# Designing a minibinder for a Thermomonas acyl carrier protein

A serine at the start of a helix is the landmark of this site: in acyl carrier proteins, it bears the arm that holds a growing acyl chain. Our target is the acyl carrier protein of Thermomonas, and our binder has 94 residues. All structures and outcomes here come from calculation, and none has been measured.

Target sequence: MQTTDIFEALSALVVERYGTPATPLEPGTRQSDLAIDSILMLDLLMDIEDRFGFRFRSMELPRDPALSDLVALIESSLAAARPGH

Starting binder: SLIEEMYRALRQLIRAIKEGASAEEIQEALDKLVDAMRKAGADEEEIEEKAEDLVKALAKARASGVPIPEDPESTEAVGDALENLYNLIRKALQ

Co-folded model of the target and the binder:
């Protein structure tokens, strides 16, 4: 799954859960830009786990993460979970 | 599975807090999460510590008289306590 596919899926999830934002979602869009509080962020993380089909085992996010930070975390988590080709 | 039970319990706890459920309903949801984490083999001392931290944060938020969604300080404190429980669940998966 390519980085752009992950971003699109994550963006769709955010819109589904929190509605269409006033400005388009971009890789640089931050948690604070979406007005997602700390409690809702946990819900989002679990939504991501369910939507992408994995559980976070090792997770490191900066404060006020951008969507690109979440994409990177998802990408690394999927790579760790992927069966060999 | 115990993994699904822990996640379901945490989601229900978060929902109860965000919807302004009674202290009794929130405690009941927390008890379910604690029970699931115990069954999954999470460290009892860590469970007790993190659960107590959440209870204290919720009590402080109630004492403020401002509902959690409307008070950024209470929301952050409760969120931090919930994050610690989430991390404990993830640790139990390993």
């Amino acid at each position: 799954m390519q980085t752009t596919d992950i971003f699109e899926a994550l963006s769709a999830l955010v819109v589904e859960r929190y509605g269409t934002p006033a400005t388009p979602l971009e890789p640089g869009t931050r948690q604070s830009d979406l007005a997602i509080d700390s409690i809702l962020m946990l819900d989002l993380l679990m939504d991501i786990e369910d939507r992408f089909g994995f559980r976070f085992r090792s997770m490191e996010l900066p404060r006020d993460p951008a969507l690109s930070d979440l994409v990177a975390l998802i990408e690394s988590s999927l790579a760790a979970a992927r069966p060999g080709h | 599975s115990l993994i699904e039970e822990m996640y379901r319990a945490l989601r229900q706890l978060i929902r109860a807090i965000k919807e302004g459920a009674s202290a009794e309903e929130i405690q009941e949801a927390l008890d379910k999460l604690v029970d699931a984490m115990r069954k999954a083999g999470a460290d009892e001392e860590e469970i007790e510590e993190k659960a107590e931290d959440l209870v204290k944060a919720l009590a402080k938020a109630r004492a403020s008289g401002v509902p959690i969604p409307e008070d950024p300080e209470s929301t952050e404190a409760v969120g931090d306590a919930l994050e610690n429980l989430y991390n404990l669940i993830r640790k139990a998966l390993q």

The site comprises the target's helical stretch from S38 to D50, the preceding D37, and the loop from R55 to M59. The binder faces it with helices 1 and 4. Mutations always refer to the binder, and each variant is built on and compared with the baseline, the best design so far.

## 1. R11L and V78F

Will R11L and V78F let the binder engage the target more strongly in the model?

Prediction: No, far less strongly. In helix 1, R11 forms salt bridges with the target's D43, D47 and D50. In helix 4, V78 rests against the target's I39. The variant has no reliable pose, so lost charge and added bulk are both possible causes.

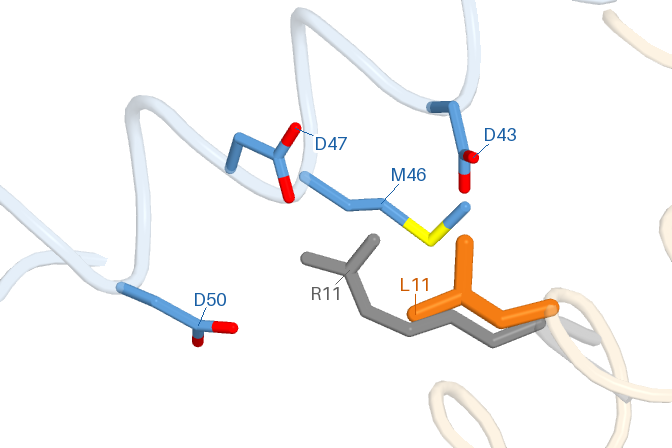
R11L laid onto the earlier pose by the target's D43, M46, D47 and D50, with the old side chain gray, the new one orange and target residues blue. Dashes in these pictures mark polar contacts in a single prediction; only those that persist from model to model count as bonds in the text.

## 2. Y7R, L10F, I14E and L93I

Weaker or stronger by calculation: the binder with Y7R, L10F, I14E and L93I?

Prediction: Neither. In helix 1, R7 gains salt bridges to the target's E49 and D50, and F10 reaches its L42 as well as M46. However, E14 brings negative charge near the target's D43, and I93 in helix 4 loses touch with its R55. Gains and losses may cancel, and the baseline stays.

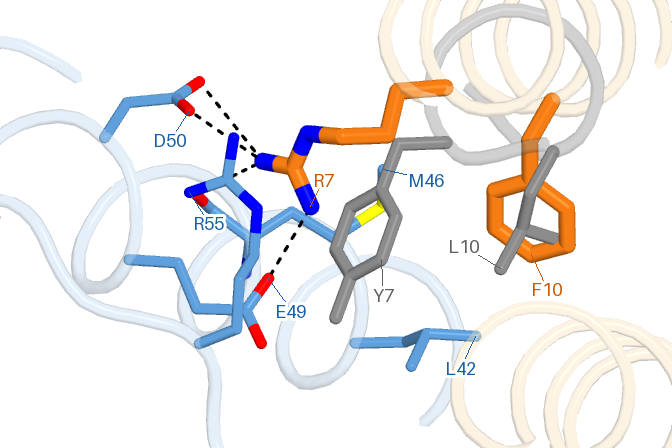
Y7R and L10F with the target's L42, M46, E49, D50 and R55.

## 3. Y86E

Which direction does the predicted affinity move with Y86E?

Prediction: Sharply downward. Y86, in helix 4, lies against the target's L42, L45 and M59 and hydrogen-bonds to its E49. No dependable pose emerges with glutamate, which probably suits neither the greasy patch nor the neighboring acid.

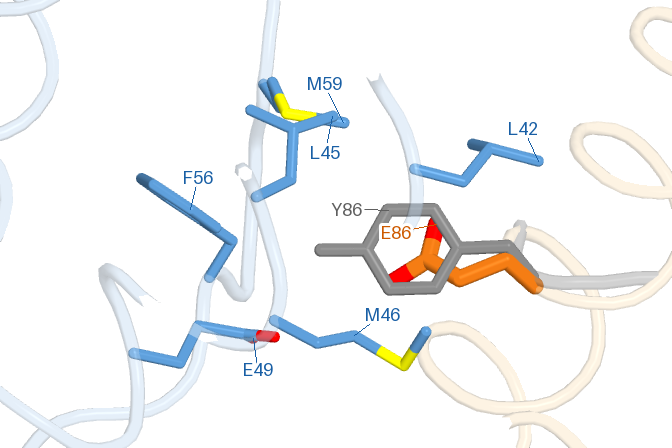
Y86E laid onto the earlier pose, with the target's L42, L45, E49 and M59.

## 4. R11L

Does R11L alone bring about stronger modelled binding than the baseline's?

Prediction: No, binding weakens greatly. The salt bridges from position 11 vanish, and the binder adopts a different pose, with L11 against the target's L42, M46 and M59. This mutation is damaging even without V78F, which suggests that positive charge here helps orient the binder.

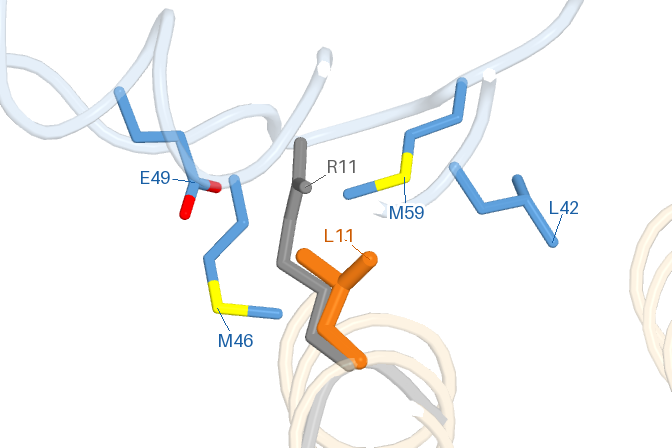
R11L with the old binder laid onto the new pose, by the target's L42, M46, E49 and M59.

## 5. R11Y and R90K

Would ordering R11Y with R90K be expected to give me a better binder?

Prediction: No, a worse one. Y11 reaches the target's D47 and D50, but with hydrogen bonds in place of salt bridges. In helix 4, K90 pairs with the target's E49 and touches F56, giving up arginine's contacts with M59 and the R57 backbone. Losing charge at 11 is a plausible cause, though both mutations may contribute.

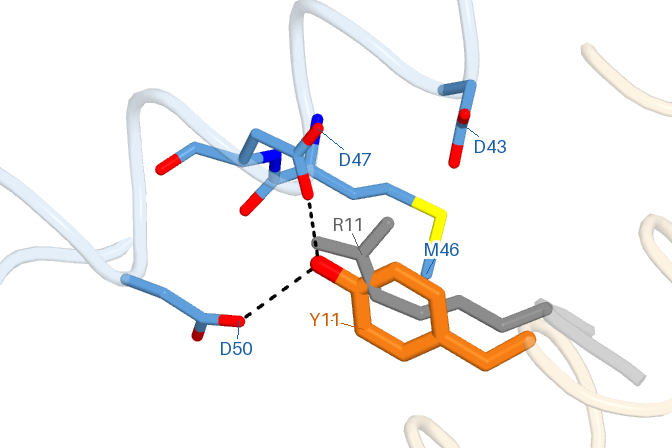
R11Y with the target's D43, M46, D47 and D50.

## 6. D80N and E83F

What is the expected affinity change for the D80N, E83F variant?

Prediction: An increase. Both positions lie in helix 4. Where E83 touches only the target's L42, F83 covers M41, L42 and L45, a hydrophobic surface well suited to an aromatic ring. Position 80 makes no lasting contact either way, so F83 is the likelier cause, although removing an acid might also help near an acidic target. Both mutations enter the baseline.

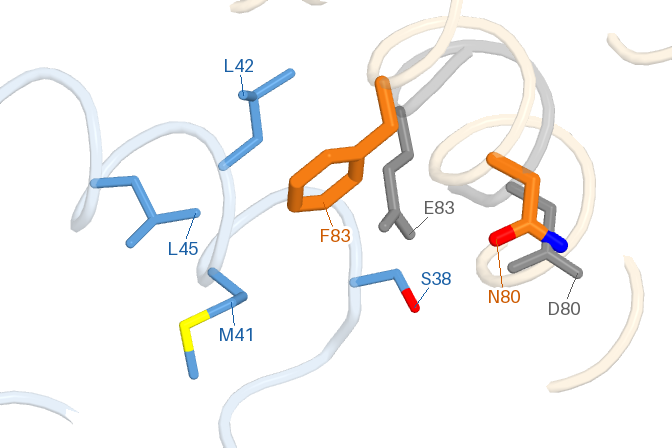
E83F and D80N with the target's S38, M41, L42 and L45.

## 7. K18L and R90W

Will K18L and R90W let the binder engage the target more strongly, as computed?

Prediction: No, less strongly. L18, in helix 1, still meets the target's I39 and L40 but cannot keep lysine's salt bridge to D43. W90 retains a hydrogen bond to the target's R57 backbone, while losing the one to F56 and the contact with M59. Either loss could matter.

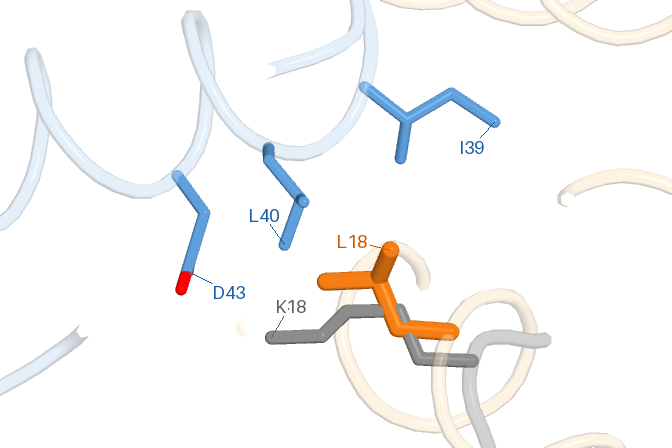
K18L with the target's I39, L40 and D43.

## 8. E4V and Y86F

Weaker or stronger in the model: the binder with E4V and Y86F?

Prediction: Weaker. F86 stays against the target's L42, M46 and M59, but without the hydroxyl it loses the hydrogen bond to E49. Position 4, in helix 1, has no steady contact before or after. The missing bond may be costly in this setting, but E4V cannot be ruled out.

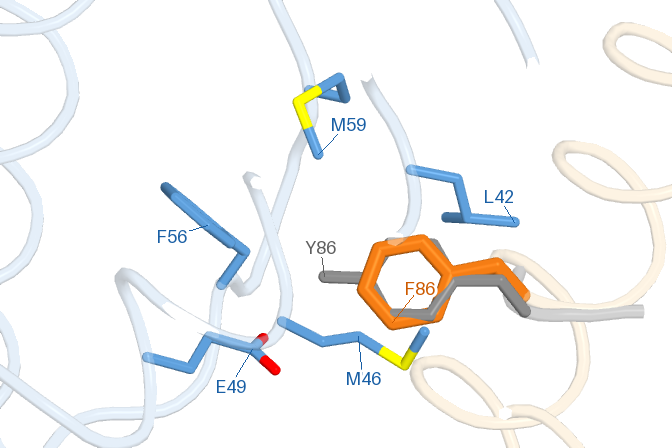
Y86F with the target's L42, M46, E49, F56 and M59.

## 9. Y7L, L10I, V78Y and G79S

Which direction does the computed affinity move with Y7L, L10I, V78Y and G79S?

Prediction: Steeply downward. In the baseline, Y7 and L10 lie on the target's M46, while V78 and G79 of helix 4 sit by its I39. The variant cannot be placed with confidence. Larger side chains may crowd the target's I39, but no single mutation can be blamed.

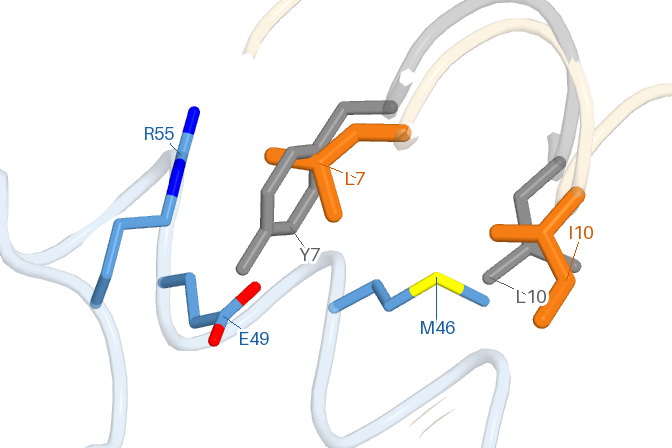
Y7L and L10I with the target's M46, E49 and R55.

## 10. Y7R, R11K, P69R and Y86F

Do Y7R, R11K, P69R and Y86F bring about stronger predicted binding than the baseline's?

Prediction: Yes, stronger binding results. R7 adds salt bridges to the target's E49 and D50 and a hydrogen bond to its M46 backbone. K11 keeps the bridge to the target's D50, though not those to D43 and D47. In a binder loop, P69 only grazes the target's D37, whereas R69 pairs with it and touches L40. F86 keeps tyrosine's packing, and the binder's E4 now pairs with the target's R55.

Perhaps the hydroxyl at 86 is dispensable once R7 attends to the target's E49. Credit belongs to the set, and all four mutations enter the baseline.

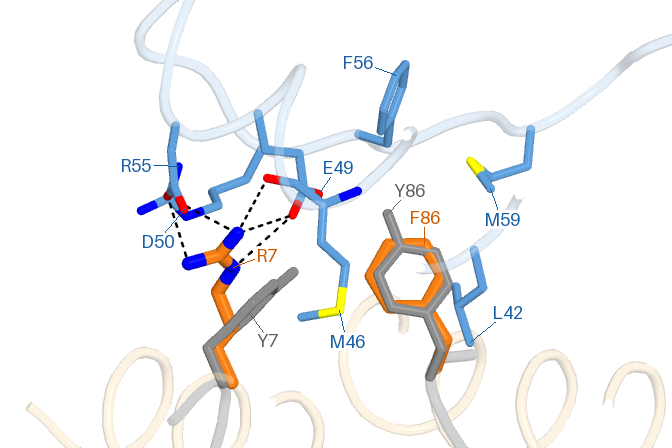
Y86F and Y7R with the target's L42, M46, E49, D50, R55 and M59.

## 11. R7W

Would ordering R7W give me a better binder, going by the model?

Prediction: No, a much worse one. Tryptophan still covers the target's M46 and R55 but loses the salt bridges to E49 and D50 and the backbone hydrogen bond. Several helix 4 contacts also disappear. Bulk seems a poor substitute for charge here.

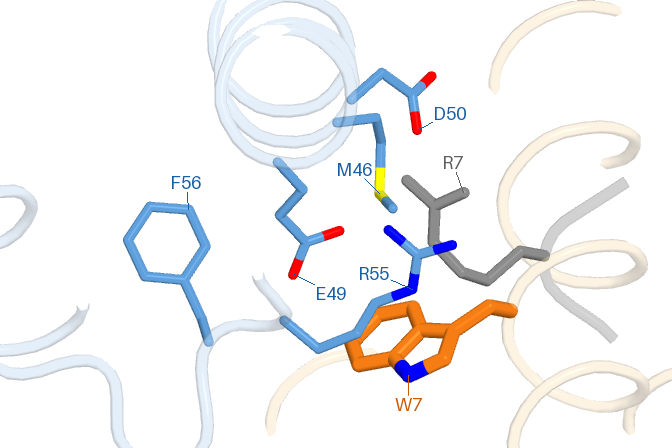
R7W with the target's M46, E49, D50, R55 and F56.

## 12. L82V

What is the expected affinity change for L82V?

Prediction: A decrease. L82, in helix 4, rests on the target's I39, while the shorter valine touches L42 instead. The binder's V78 also loses I39, and F83 loses the target's L45. Leucine's reach probably keeps this hydrophobic cluster snug.

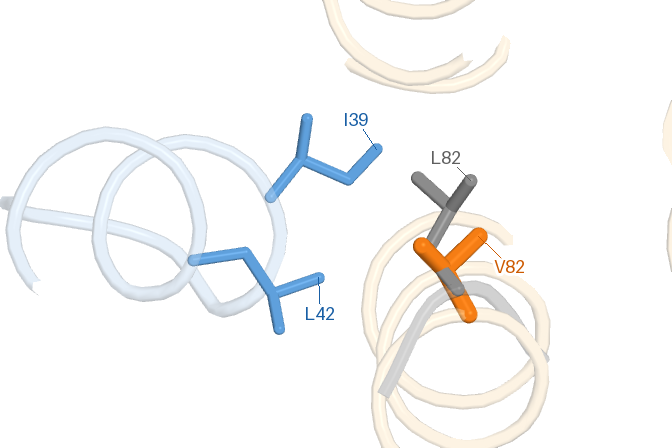
L82V with the target's I39 and L42.

## 13. R7Y and R62F

Will R7Y and R62F let the modelled binder engage the target more strongly?

Prediction: No, much less strongly. Restoring tyrosine leaves a hydrogen bond to the target's E49 in place of salt bridges to E49 and D50. Position 62, in helix 3, makes no stable contact with either side chain. Together with R7W, this points to the lost charge at 7, although R62F is not tested separately.

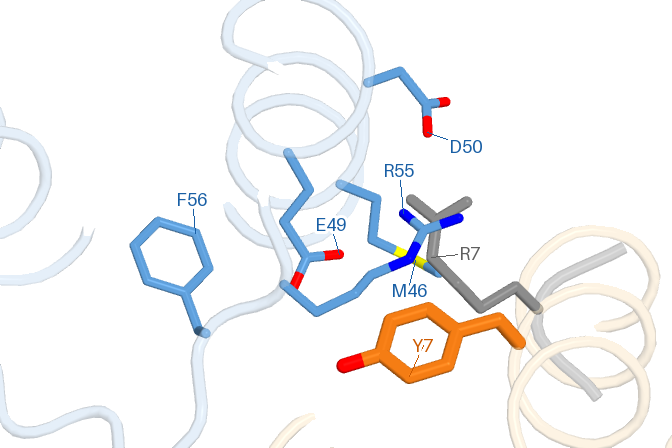
R7Y with the target's M46, E49, D50, R55 and F56.

## 14. R90I

Weaker or stronger, as calculated: the binder with R90I?

Prediction: Stronger. Isoleucine gives up arginine's hydrogen bond to the target's R57 backbone and nestles against F56, R57 and M59. The binder's Q94 takes over that backbone bond, F86 reaches the target's F56, and E76 hydrogen-bonds to its S38. A compact hydrophobic side chain appears to fit this loop well, and R90I joins the baseline.

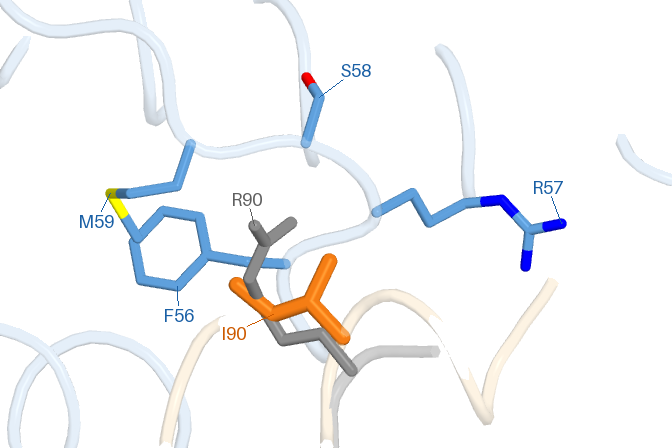
R90I with the target's F56, R57, S58 and M59.

## 15. R7L, G79Q, F86R and L93V

Which direction does the modelled affinity move with R7L, G79Q, F86R and L93V?

Prediction: Far downward. L7 loses the salt bridges of R7. R86 pairs with the target's E49 but abandons L42 and M46. Q79 gains contact with the target's S38, while V93 falls short of its R55. The new contacts apparently cannot repay the combined losses.

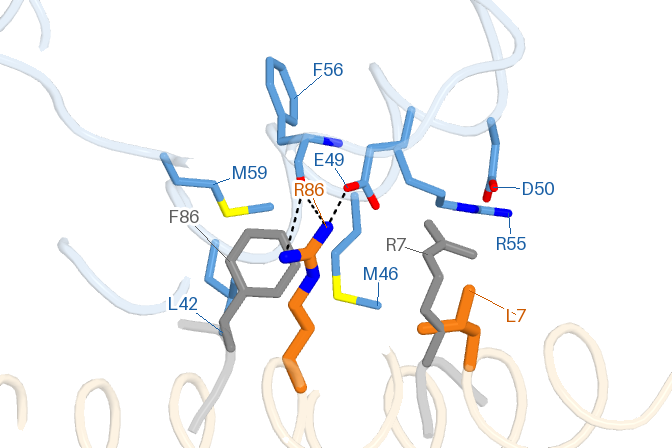
F86R and R7L with the target's L42, M46, E49, D50, R55 and M59.

## 16. E4Q, I14L, E76D and N87D

Do E4Q, I14L, E76D and N87D bring about stronger computed binding than the baseline's?

Prediction: No, binding weakens. In helix 1, Q4 loses the salt bridge to the target's R55, and L14 keeps its L42 but not D43. In helix 4, the shorter D76 loses the hydrogen bond to the target's S38, and D87 gives up a glancing contact with M59. These small losses may add up.

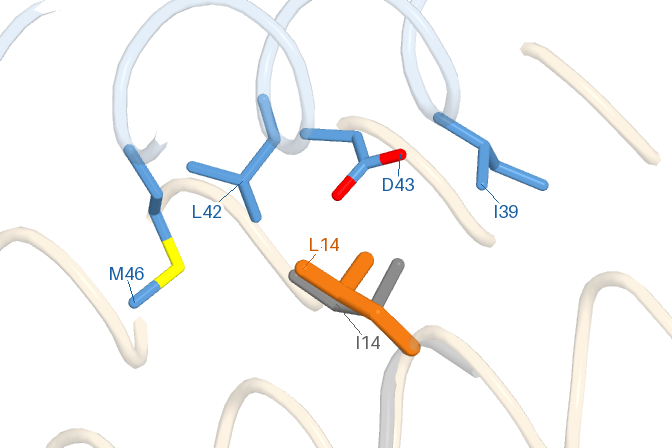
I14L with the target's I39, L42, D43 and M46.

## 17. E49K

Would ordering E49K be predicted to give me a better binder?

Prediction: No, an equivalent one. This is the binder's own E49, in helix 3, and neither side chain holds a contact with the target. Positive charge seems to bring little without a partner in reach, and the baseline stays.

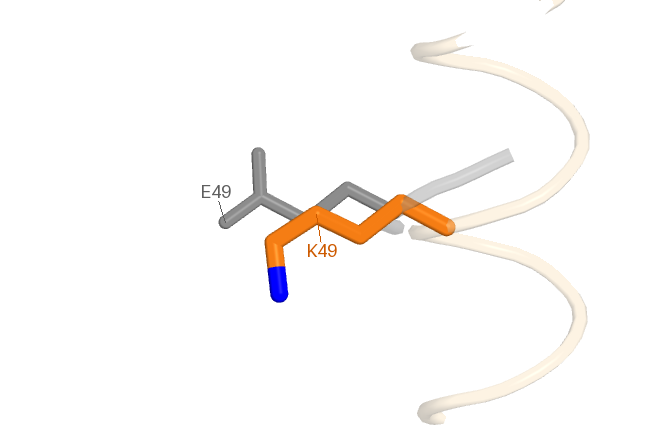
E49K, with no target residue close enough to draw.

## 18. L2Y

What is the expected affinity change for L2Y?

Prediction: None to speak of. Neither leucine nor tyrosine at the start of helix 1 engages the target, which likely explains the tie. The baseline is unchanged.

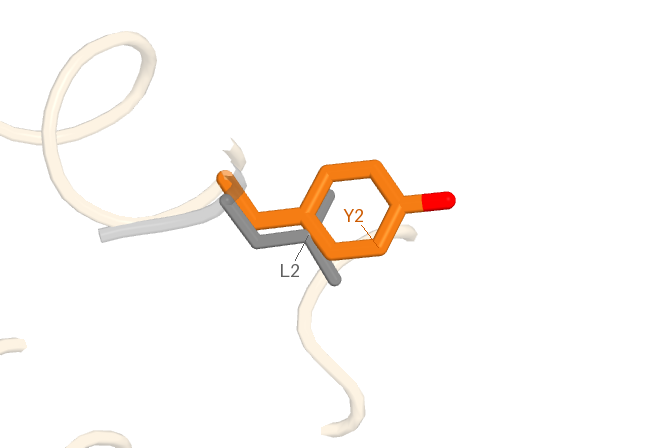
L2Y, with no target residue close enough to draw.

## What the predictions favor

The best design is variant 14, carrying Y7R, R11K, P69R, D80N, E83F, Y86F and R90I. Its interface is modelled with confidence, and it is predicted to bind far better than the starting design.

Final binder: SLIEEMRRALKQLIRAIKEGASAEEIQEALDKLVDAMRKAGADEEEIEEKAEDLVKALAKARASGVPIREDPESTEAVGNALFNLFNLIIKALQ

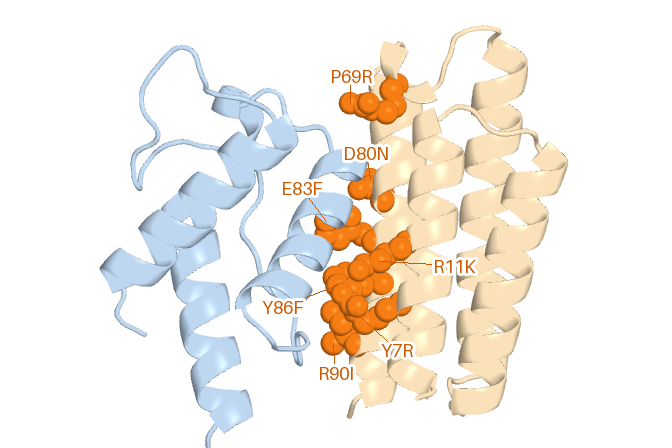
The whole final complex, with the target pale blue, the binder pale orange and side chains that differ from the start as orange spheres.

The predictions favor positive charge facing the target's acids: arginine at binder position 7 for E49 and D50, and lysine or arginine at 11. The binder's K18 and R69 pair with the target's D43 and D37, though their individual worth is untested, as is that of its polar contacts from E4, E76 and Q94.

Along helix 4, they favor fitted hydrophobic side chains: leucine at 82 for the target's I39, phenylalanine at 83 for M41, L42 and L45, an aromatic ring at 86 for L42, M46 and M59, and isoleucine at 90 for the loop from F56 to M59.

They argue against removing the positive charge at 7 or 11, placing a charge at 86, and shortening 82. Aromatic rings at 78 also warrant caution, although they appear only alongside other mutations.